User: What chemical problem does this site on a GAF domain-containing protein pose?

Advisor: A binder must cover a nonpolar patch of helix and strand while accommodating charged side chains and exposed backbone at its rim. Nothing here is assayed: all structures and binding effects are model predictions.

User: The target is MGIYDVDFERGLVVNIAWSGYSAPSQPAFPMTQGLTARAIAGVRTVNAGNVADDSGYMTTFDSTRAEIIVPVLAHGHGDLVIGTLDVESEHLNAFDADAQALLEECARVLEAFWAESRLR

The starting minibinder is MAERRSRAEIIARILREAARLAAIAARAAGAGGGPSRATREIIIDFLVLIIQLLEILIERYKDDPKVRKVLEEQRDELEEKLEELKEELERARR

Here is the predicted structure of the unmutated complex.
């Protein structure tokens, strides 16, 4: 699981915290790439049950089979994505509707924390 | 003049919401019929992330004893909940 900052001035998505087996293999990447670009542009959760079916997928880890990306919105700007909560799994369809709903609750906590802590 | 909340008080309230999620997952675990293993793993990972962000803030506010104390107290509470969830998850694997 990772938290990424969306840096519009440099056009990058930059990892700022992570948990799991290992650190992200790409700690910074273009905000126009992969499923992340879809979540930023659409201002909505992207839930890929099988990343192999997405022709635009950028490989983060060789073992990744499913990925869910939840946008973190700027407080008071309901359609501005300032970060992402990104979770990968080696298991197909790892993120069901309940998992997605929980991760979206986590993202709302991050939105408030981000605004007050001035992580950006 | 109304509602002048310190940044630390606002952050502490937000972190209590994260701790509340962890407490719900911990209470239901191990008895059967509680949150799924996936739910507990998600909350564990989320708490690890929040603790990492909190360590950054503790360092940022190291020269403000009142703010630092509140942040350290919240970090310690989250670490306790994290260990409780890890223990419940390990027990459930058996």
């Amino acid at each position: 699981m990772g938290i990424y900052d969306v840096d519009f001035e440099r056009g990058l998505v930059v990892n700022i915290a992570w948990s799991g087996y290992s650190a992200p293999s790409q700690p910074a990447f273009p905000m126009t790439q992969g499923l992340t670009a879809r979540a930023i542009a659409g201002v909505r959760t992207v839930n890929a049950g099988n990343v192999a079916d997405d022709s635009g997928y950028m490989t983060t880890f060789d073992s990744t089979r499913a990925e869910i990306i939840v946008p973190v919105l700027a407080h008071g700007h309901g359609d501005l994505v300032i970060g992402t909560l990104d979770v990968e799994s080696e298991h197909l369809n790892a993120f069901d509707a309940d998992a997605q709903a929980l991760l979206e609750e986590c993202a709302r906590v991050l939105e408030a924390f981000w605004a007050e802590s001035r992580l950006r | 003049m109304a509602e002048r909340r310190s940044r630390a008080e606002i952050i502490a309230r937000i972190l209590r919401e994260a701790a509340r999620l962890a407490a719900i997952a911990a209470r239901a675990a191990g008895a059967g019929g509680g949150p799924s293993r996936a739910t507990r793993e998600i909350i564990i990972d989320f708490l690890v992330l929040i603790i990492q962000l909190l360590e950054i803030l503790i360092e940022r506010y190291k020269d403000d004893p009142k703010v630092r104390k509140v942040l350290e107290e919240q970090r310690d509470e989250l670490e306790e909940k994290l260990e409780e969830l890890k223990e419940e998850l390990e027990r459930a694997r058996r």

Each trial modifies the best design so far, the incumbent. What does trial 1 do with I42->L and L57->F?

Advisor: In binder helix 2, I42 touches target A99, L102 and L103, while L57 meets target F113 and S117. Predicted affinity barely moves, so the incumbent stays. L42 loses target L103, and F57 trades target S117 for E116, apparently an even exchange.

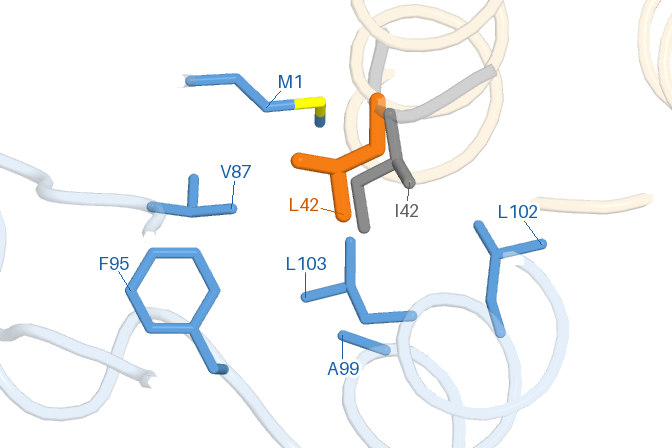
I42->L near target A99, L102 and L103, with the old side chain gray, the new orange and the target blue. These views use one predicted model apiece and draw its polar contacts as dashes; only those that persist from model to model count as bonds in the text.

User: Trial 2, E3->P?

Advisor: E3, early in binder helix 1, has no stable target contact. The modelled interaction is about the same, and the substitution is dropped. Proline makes no contact either.

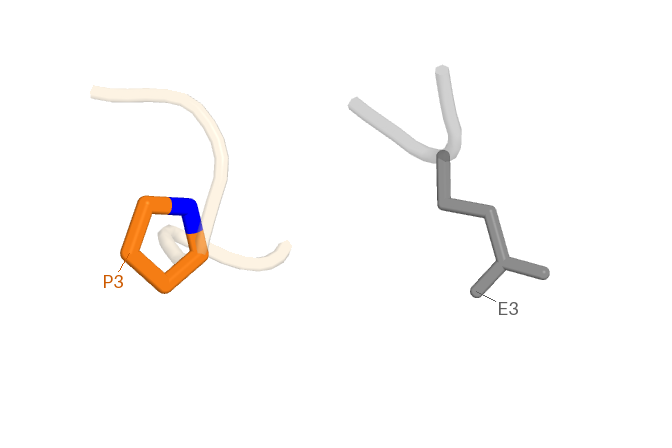
E3->P, with the old binder overlaid on the new pose and no target residue nearby.

User: Trial 3, I50->A and L57->V?

Advisor: Binder I50 grazes target L110; L57 rests on target F113 and S117. Predicted affinity holds level, and neither is kept. A50 loses contact but V57 retains both partners, suggesting that neither position needs its full bulk.

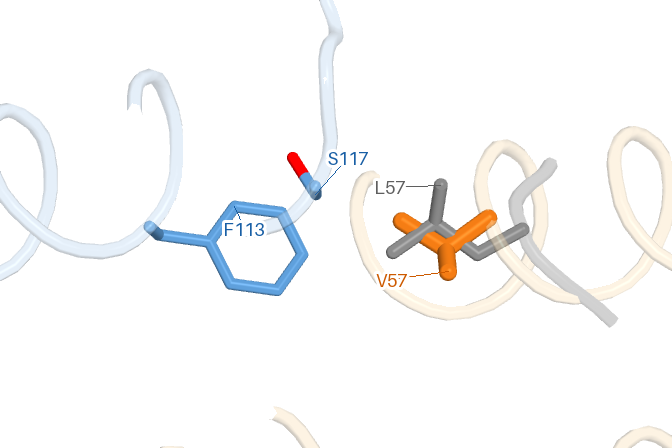
L57->V beside target F113 and S117.

User: Trial 4, S6->R and D45->G?

Advisor: Binder S6 makes no lasting contact; D45 touches target M1 and hydrogen-bonds to S19. The modelled interaction gets stronger, making this the incumbent. R6 stays clear and G45 barely reaches the target, but binder R13 gains a salt bridge to target E116. Removing a partly buried charge may help, though neither substitution is isolated.

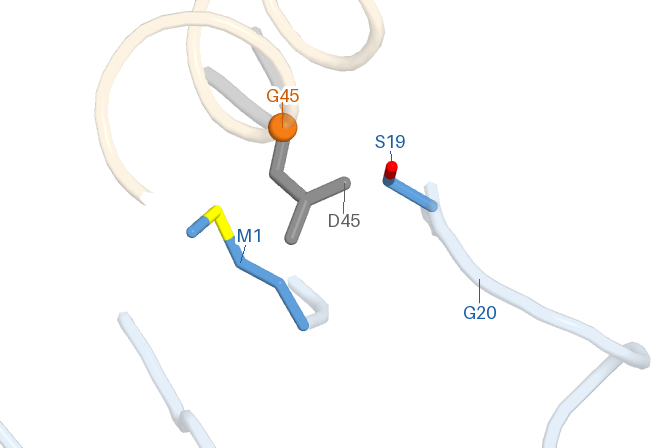
D45->G near target M1 and S19.

User: Trial 5, L49->M?

Advisor: Binder L49 lies against target strand residues M1, G2, A17, W18 and S19. With predicted affinity essentially unchanged, the incumbent stands. Methionine adds target I3, but binder L53 loses that contact, perhaps cancelling the benefit.

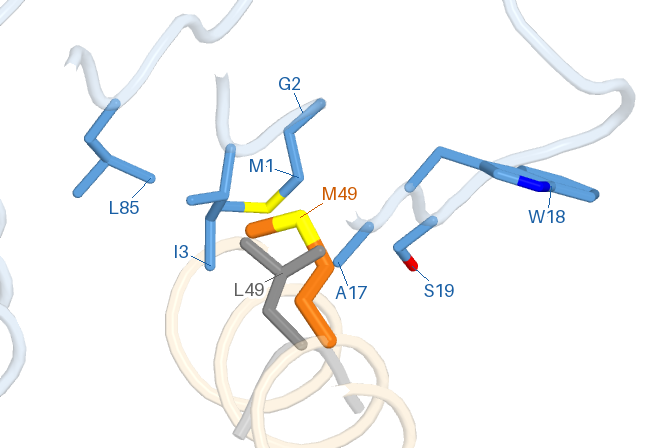
L49->M among target M1, I3, A17 and W18.

User: Trial 6, E3->P and L21->I?

Advisor: Binder E3 is away from the interface; L21, in helix 1, touches target V109. Predicted affinity is higher, and both carry forward. I21 now reaches target F113 too. Since proline alone was neutral, isoleucine's branched shape is the likelier contributor.

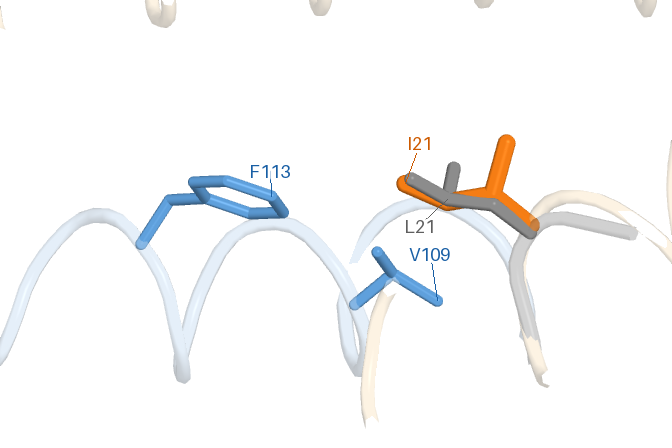
L21->I beside target V109 and F113.

User: Trial 7, I10->R and L49->K?

Advisor: Binder I10 touches target E116, and L49 covers target M1, A17 and W18. The modelled interaction gets far weaker, so both are discarded. The pose shifts: R10 pairs with target E116 as binder R13 loses that bridge, and K49 meets target I3, I16 and A17. Burying lysine's charge among nonpolar groups is plausibly costly.

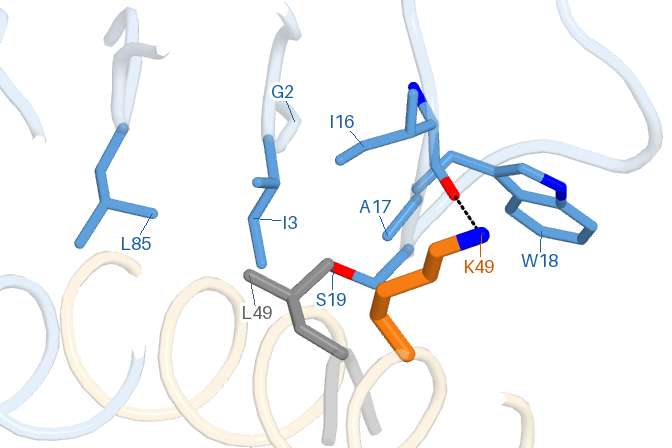
L49->K near target I3, I16 and A17.

User: Trial 8, R27->H?

Advisor: R27, in binder helix 1, forms a salt bridge with target E105. Predicted affinity is lower, and arginine stays. Histidine makes no stable contact, probably because it is shorter and mostly uncharged.

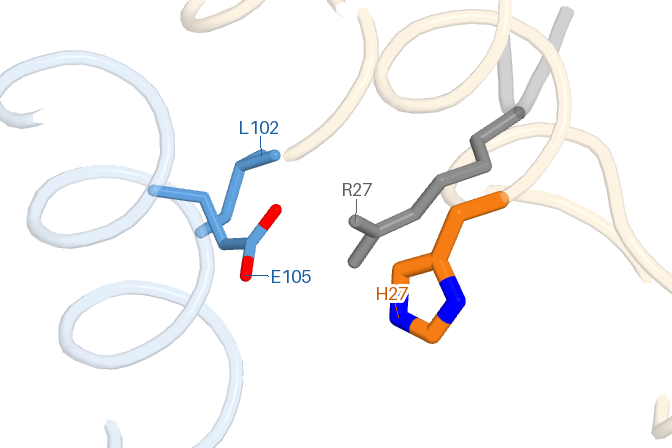
R27->H near target L102 and E105.

User: Trial 9, E17->G and L49->M?

Advisor: Binder E17 lies on target A112 and F113; L49 still covers target M1, A17 and W18. This pair becomes the incumbent, with a stronger modelled interaction. G17 loses contact, while M49 adds target G2 and I3. Methionine alone was neutral earlier, so removing an acid near target E116 may be what helps.

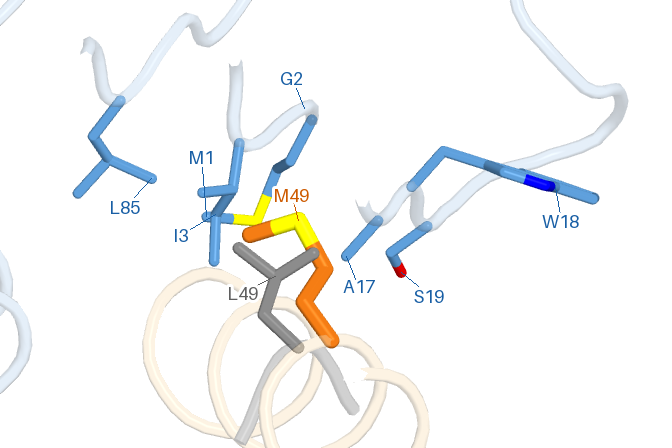
L49->M against target M1, G2, I3, A17 and W18.

User: Trial 10, I42->D and M49->A?

Advisor: Binder I42 contacts target A99, L102 and L103, and M49 spans the target's strands. Predicted affinity falls, and neither is adopted. D42 only brushes target M1 and L102; A49 keeps just target I3 and W18. Both probably sacrifice useful nonpolar burial.

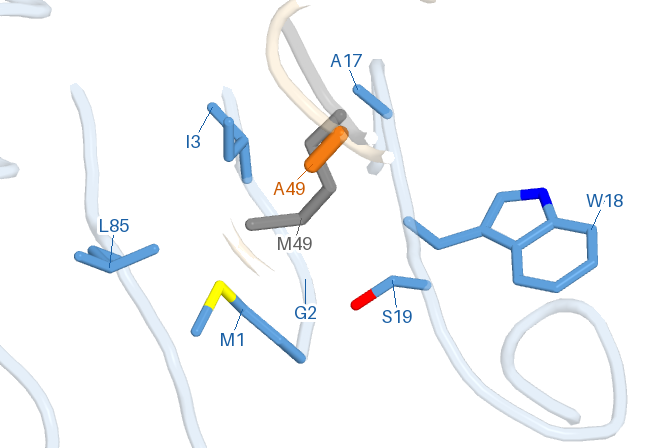
M49->A near target I3 and W18.

User: Trial 11, R13->F and L53->A?

Advisor: Binder R13 touches target E116, while L53 bridges target I16, A17 and F113. The incumbent remains, as the modelled interaction gets much weaker. F13 hardly meets the glutamate and A53 loses its contacts. A central cavity, a lost positive charge or both could be responsible.

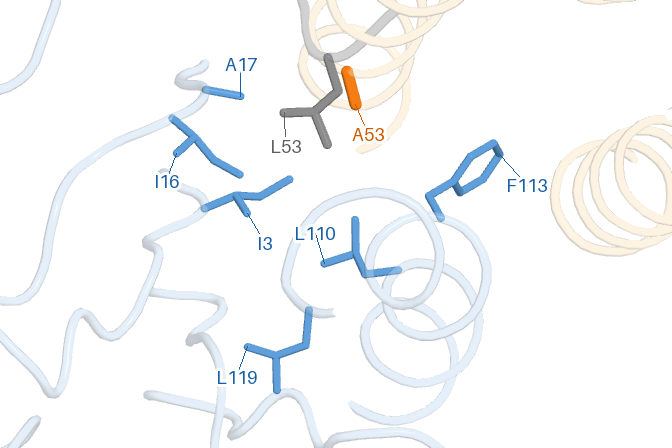
L53->A near target I16, A17 and F113.

User: Trial 12, I11->N and T39->L?

Advisor: Binder I11 has no regular target partner; T39 touches target L102. Predicted affinity drops, so the pair is rejected. N11 stays clear, while L39 adds target D98 and A99. Contacts don't explain the loss; asparagine might destabilize the binder's helix.

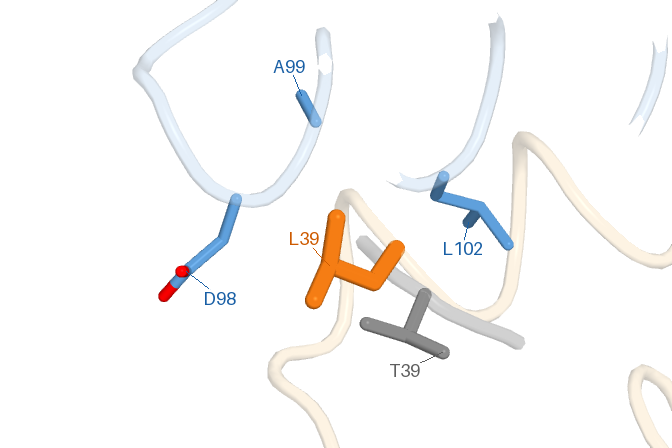
T39->L beside target D98, A99 and L102.

User: Trial 13, I10->A and G17->R?

Advisor: Neither binder residue holds a target contact at this stage. The modelled interaction gets weaker, leaving the incumbent in place. A10 touches target E116, and R17 reaches target E105 and V109, but binder R13, R20 and I24 lose contacts. The rearrangement of helix 1 may outweigh the new salt bridge.

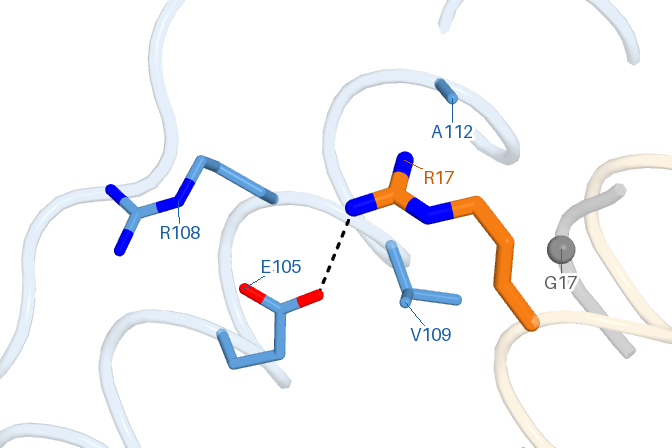
G17->R near target E105 and V109, with the old binder overlaid on the new pose.

User: Trial 14, G45->N and I50->W?

Advisor: Binder G45 skims target M1 and S19, and I50 skims target L110. Predicted affinity is little changed; neither is retained. N45 hydrogen-bonds to target S19 and W50 covers target V109, L110 and F113. Binder L54 loses target F113, so tryptophan may partly replace existing packing.

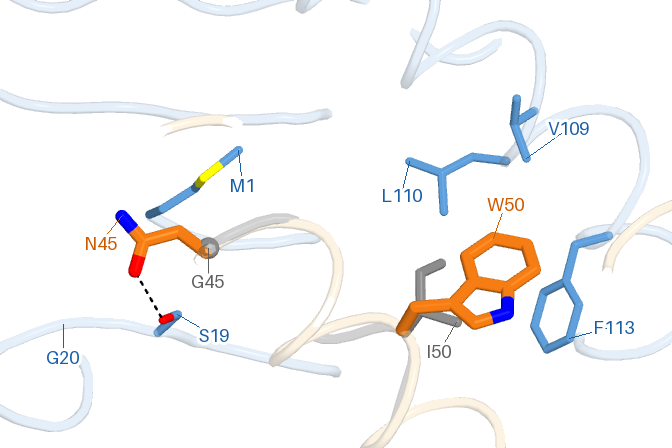
I50->W and G45->N near target M1, S19, V109, L110 and F113.

User: Trial 15, R20->K and I43->F?

Advisor: Binder R20 lies over target V109 and A112, and I43 touches target L102. Lower predicted affinity rules the pair out. K20 loses target A112; F43 adds target C106, while binder I24 loses target C106 and V109. The ring may crowd its neighbour, though lysine could also contribute.

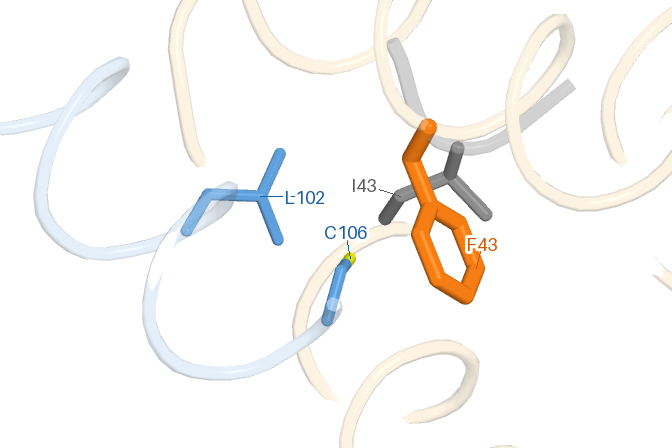
I43->F beside target L102 and C106.

User: Trial 16, G17->R alone?

Advisor: Binder G17 has no side chain to offer the target. The modelled interaction gets stronger, and arginine joins the incumbent. R17 lies on target A112 and F113, and binder R20 and R60 gain hydrogen bonds involving the backbone. Arginine plausibly restores packing without glutamate's negative charge. Trial 13's loss therefore seems tied to I10->A or the combination.

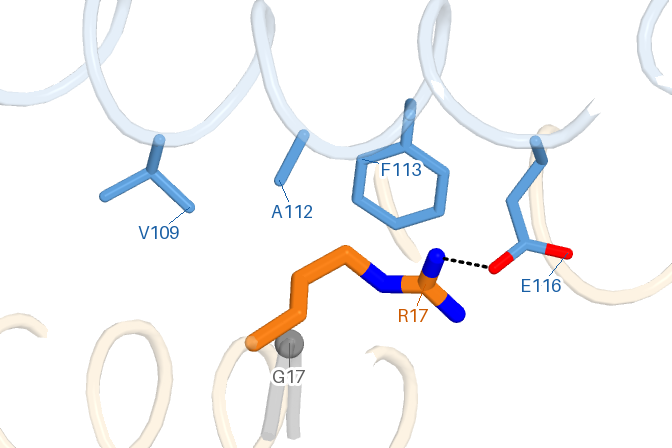
G17->R beside target A112, F113 and E116.

User: Trial 17, I24->R and T39->L?

Advisor: Binder I24 covers target C106 and V109; T39 touches target L102. Predicted affinity is lower, and both are set aside. R24 pairs with target E105 but abandons the nonpolar patch, and L39 again adds target D98 and A99. Lost burial is a likely cost, although leucine has now appeared in two losing pairs.

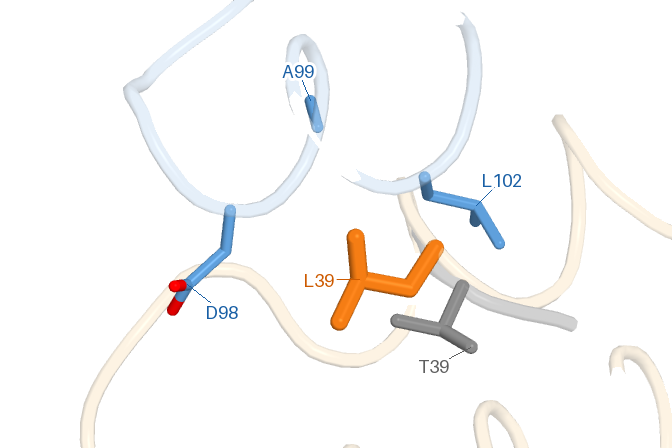
T39->L near target D98, A99 and L102.

User: Trial 18, R6->E?

Advisor: Binder R6 only grazes target S117. The modelled interaction gets far weaker, so R6 stays. E6 makes no contact, and binder R17 and R20 lose interactions. Direct contacts cannot explain so large an effect; charge reversal may reposition helix 1 near target E116.

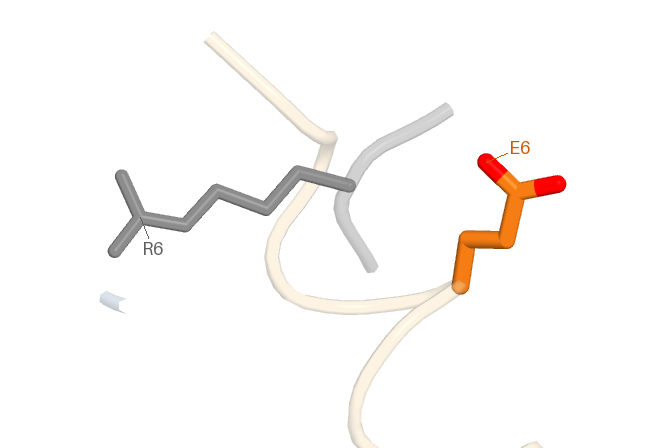
R6->E, with the old binder overlaid on the new pose and no target residue nearby.

User: Trial 19, F46->M and Y61->E?

Advisor: Binder F46 sits on target C106, V109 and L110; Y61 hydrogen-bonds to target E116 and touches R118. Predicted affinity is much lower, and the incumbent holds. M46 trades target V109 for M1 and L85, while E61 loses contact. Either aromatic could matter, and the new acid may repel target E116.

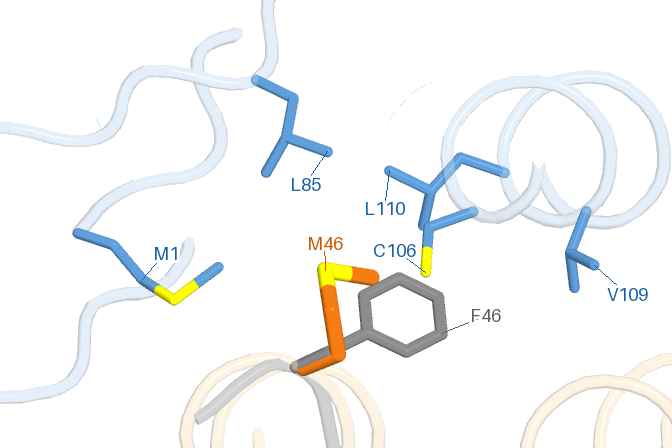
F46->M among target M1, L85, C106, V109 and L110.

User: Which design comes out best?

Advisor: The incumbent from trial 16, with far higher predicted affinity than the start. It carries E3->P, S6->R, E17->R, L21->I, D45->G and L49->M.

Its sequence is MAPRRRRAEIIARILRRAARIAAIAARAAGAGGGPSRATREIIIGFLVMIIQLLEILIERYKDDPKVRKVLEEQRDELEEKLEELKEELERARR

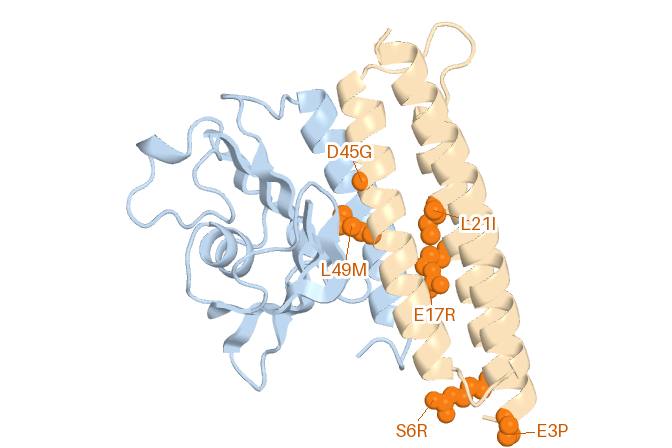
The final complex, target pale blue and binder pale orange, with side chains differing from the start as orange spheres.

User: What does this target want from a binder?

Advisor: The predictions favor a continuous nonpolar face. Binder I21, I24, I42, I43 and F46 cover the target helix, leucine or methionine at 49 covers its strands, and L53 bridges the two. Positions 50 and 57 tolerate varied nonpolar sizes, and 45 accepts glycine or asparagine.

At the rim, they favor binder R27 opposite target E105, arginines at 6 and 17, and keeping Y61 beside target E116. They argue against an acid at binder position 6 and, less certainly because those substitutions came in pairs, against charges at 24, 42, 49 or 61 and alanine at 49 or 53. An added contact is a poor bargain if it displaces neighbouring packing.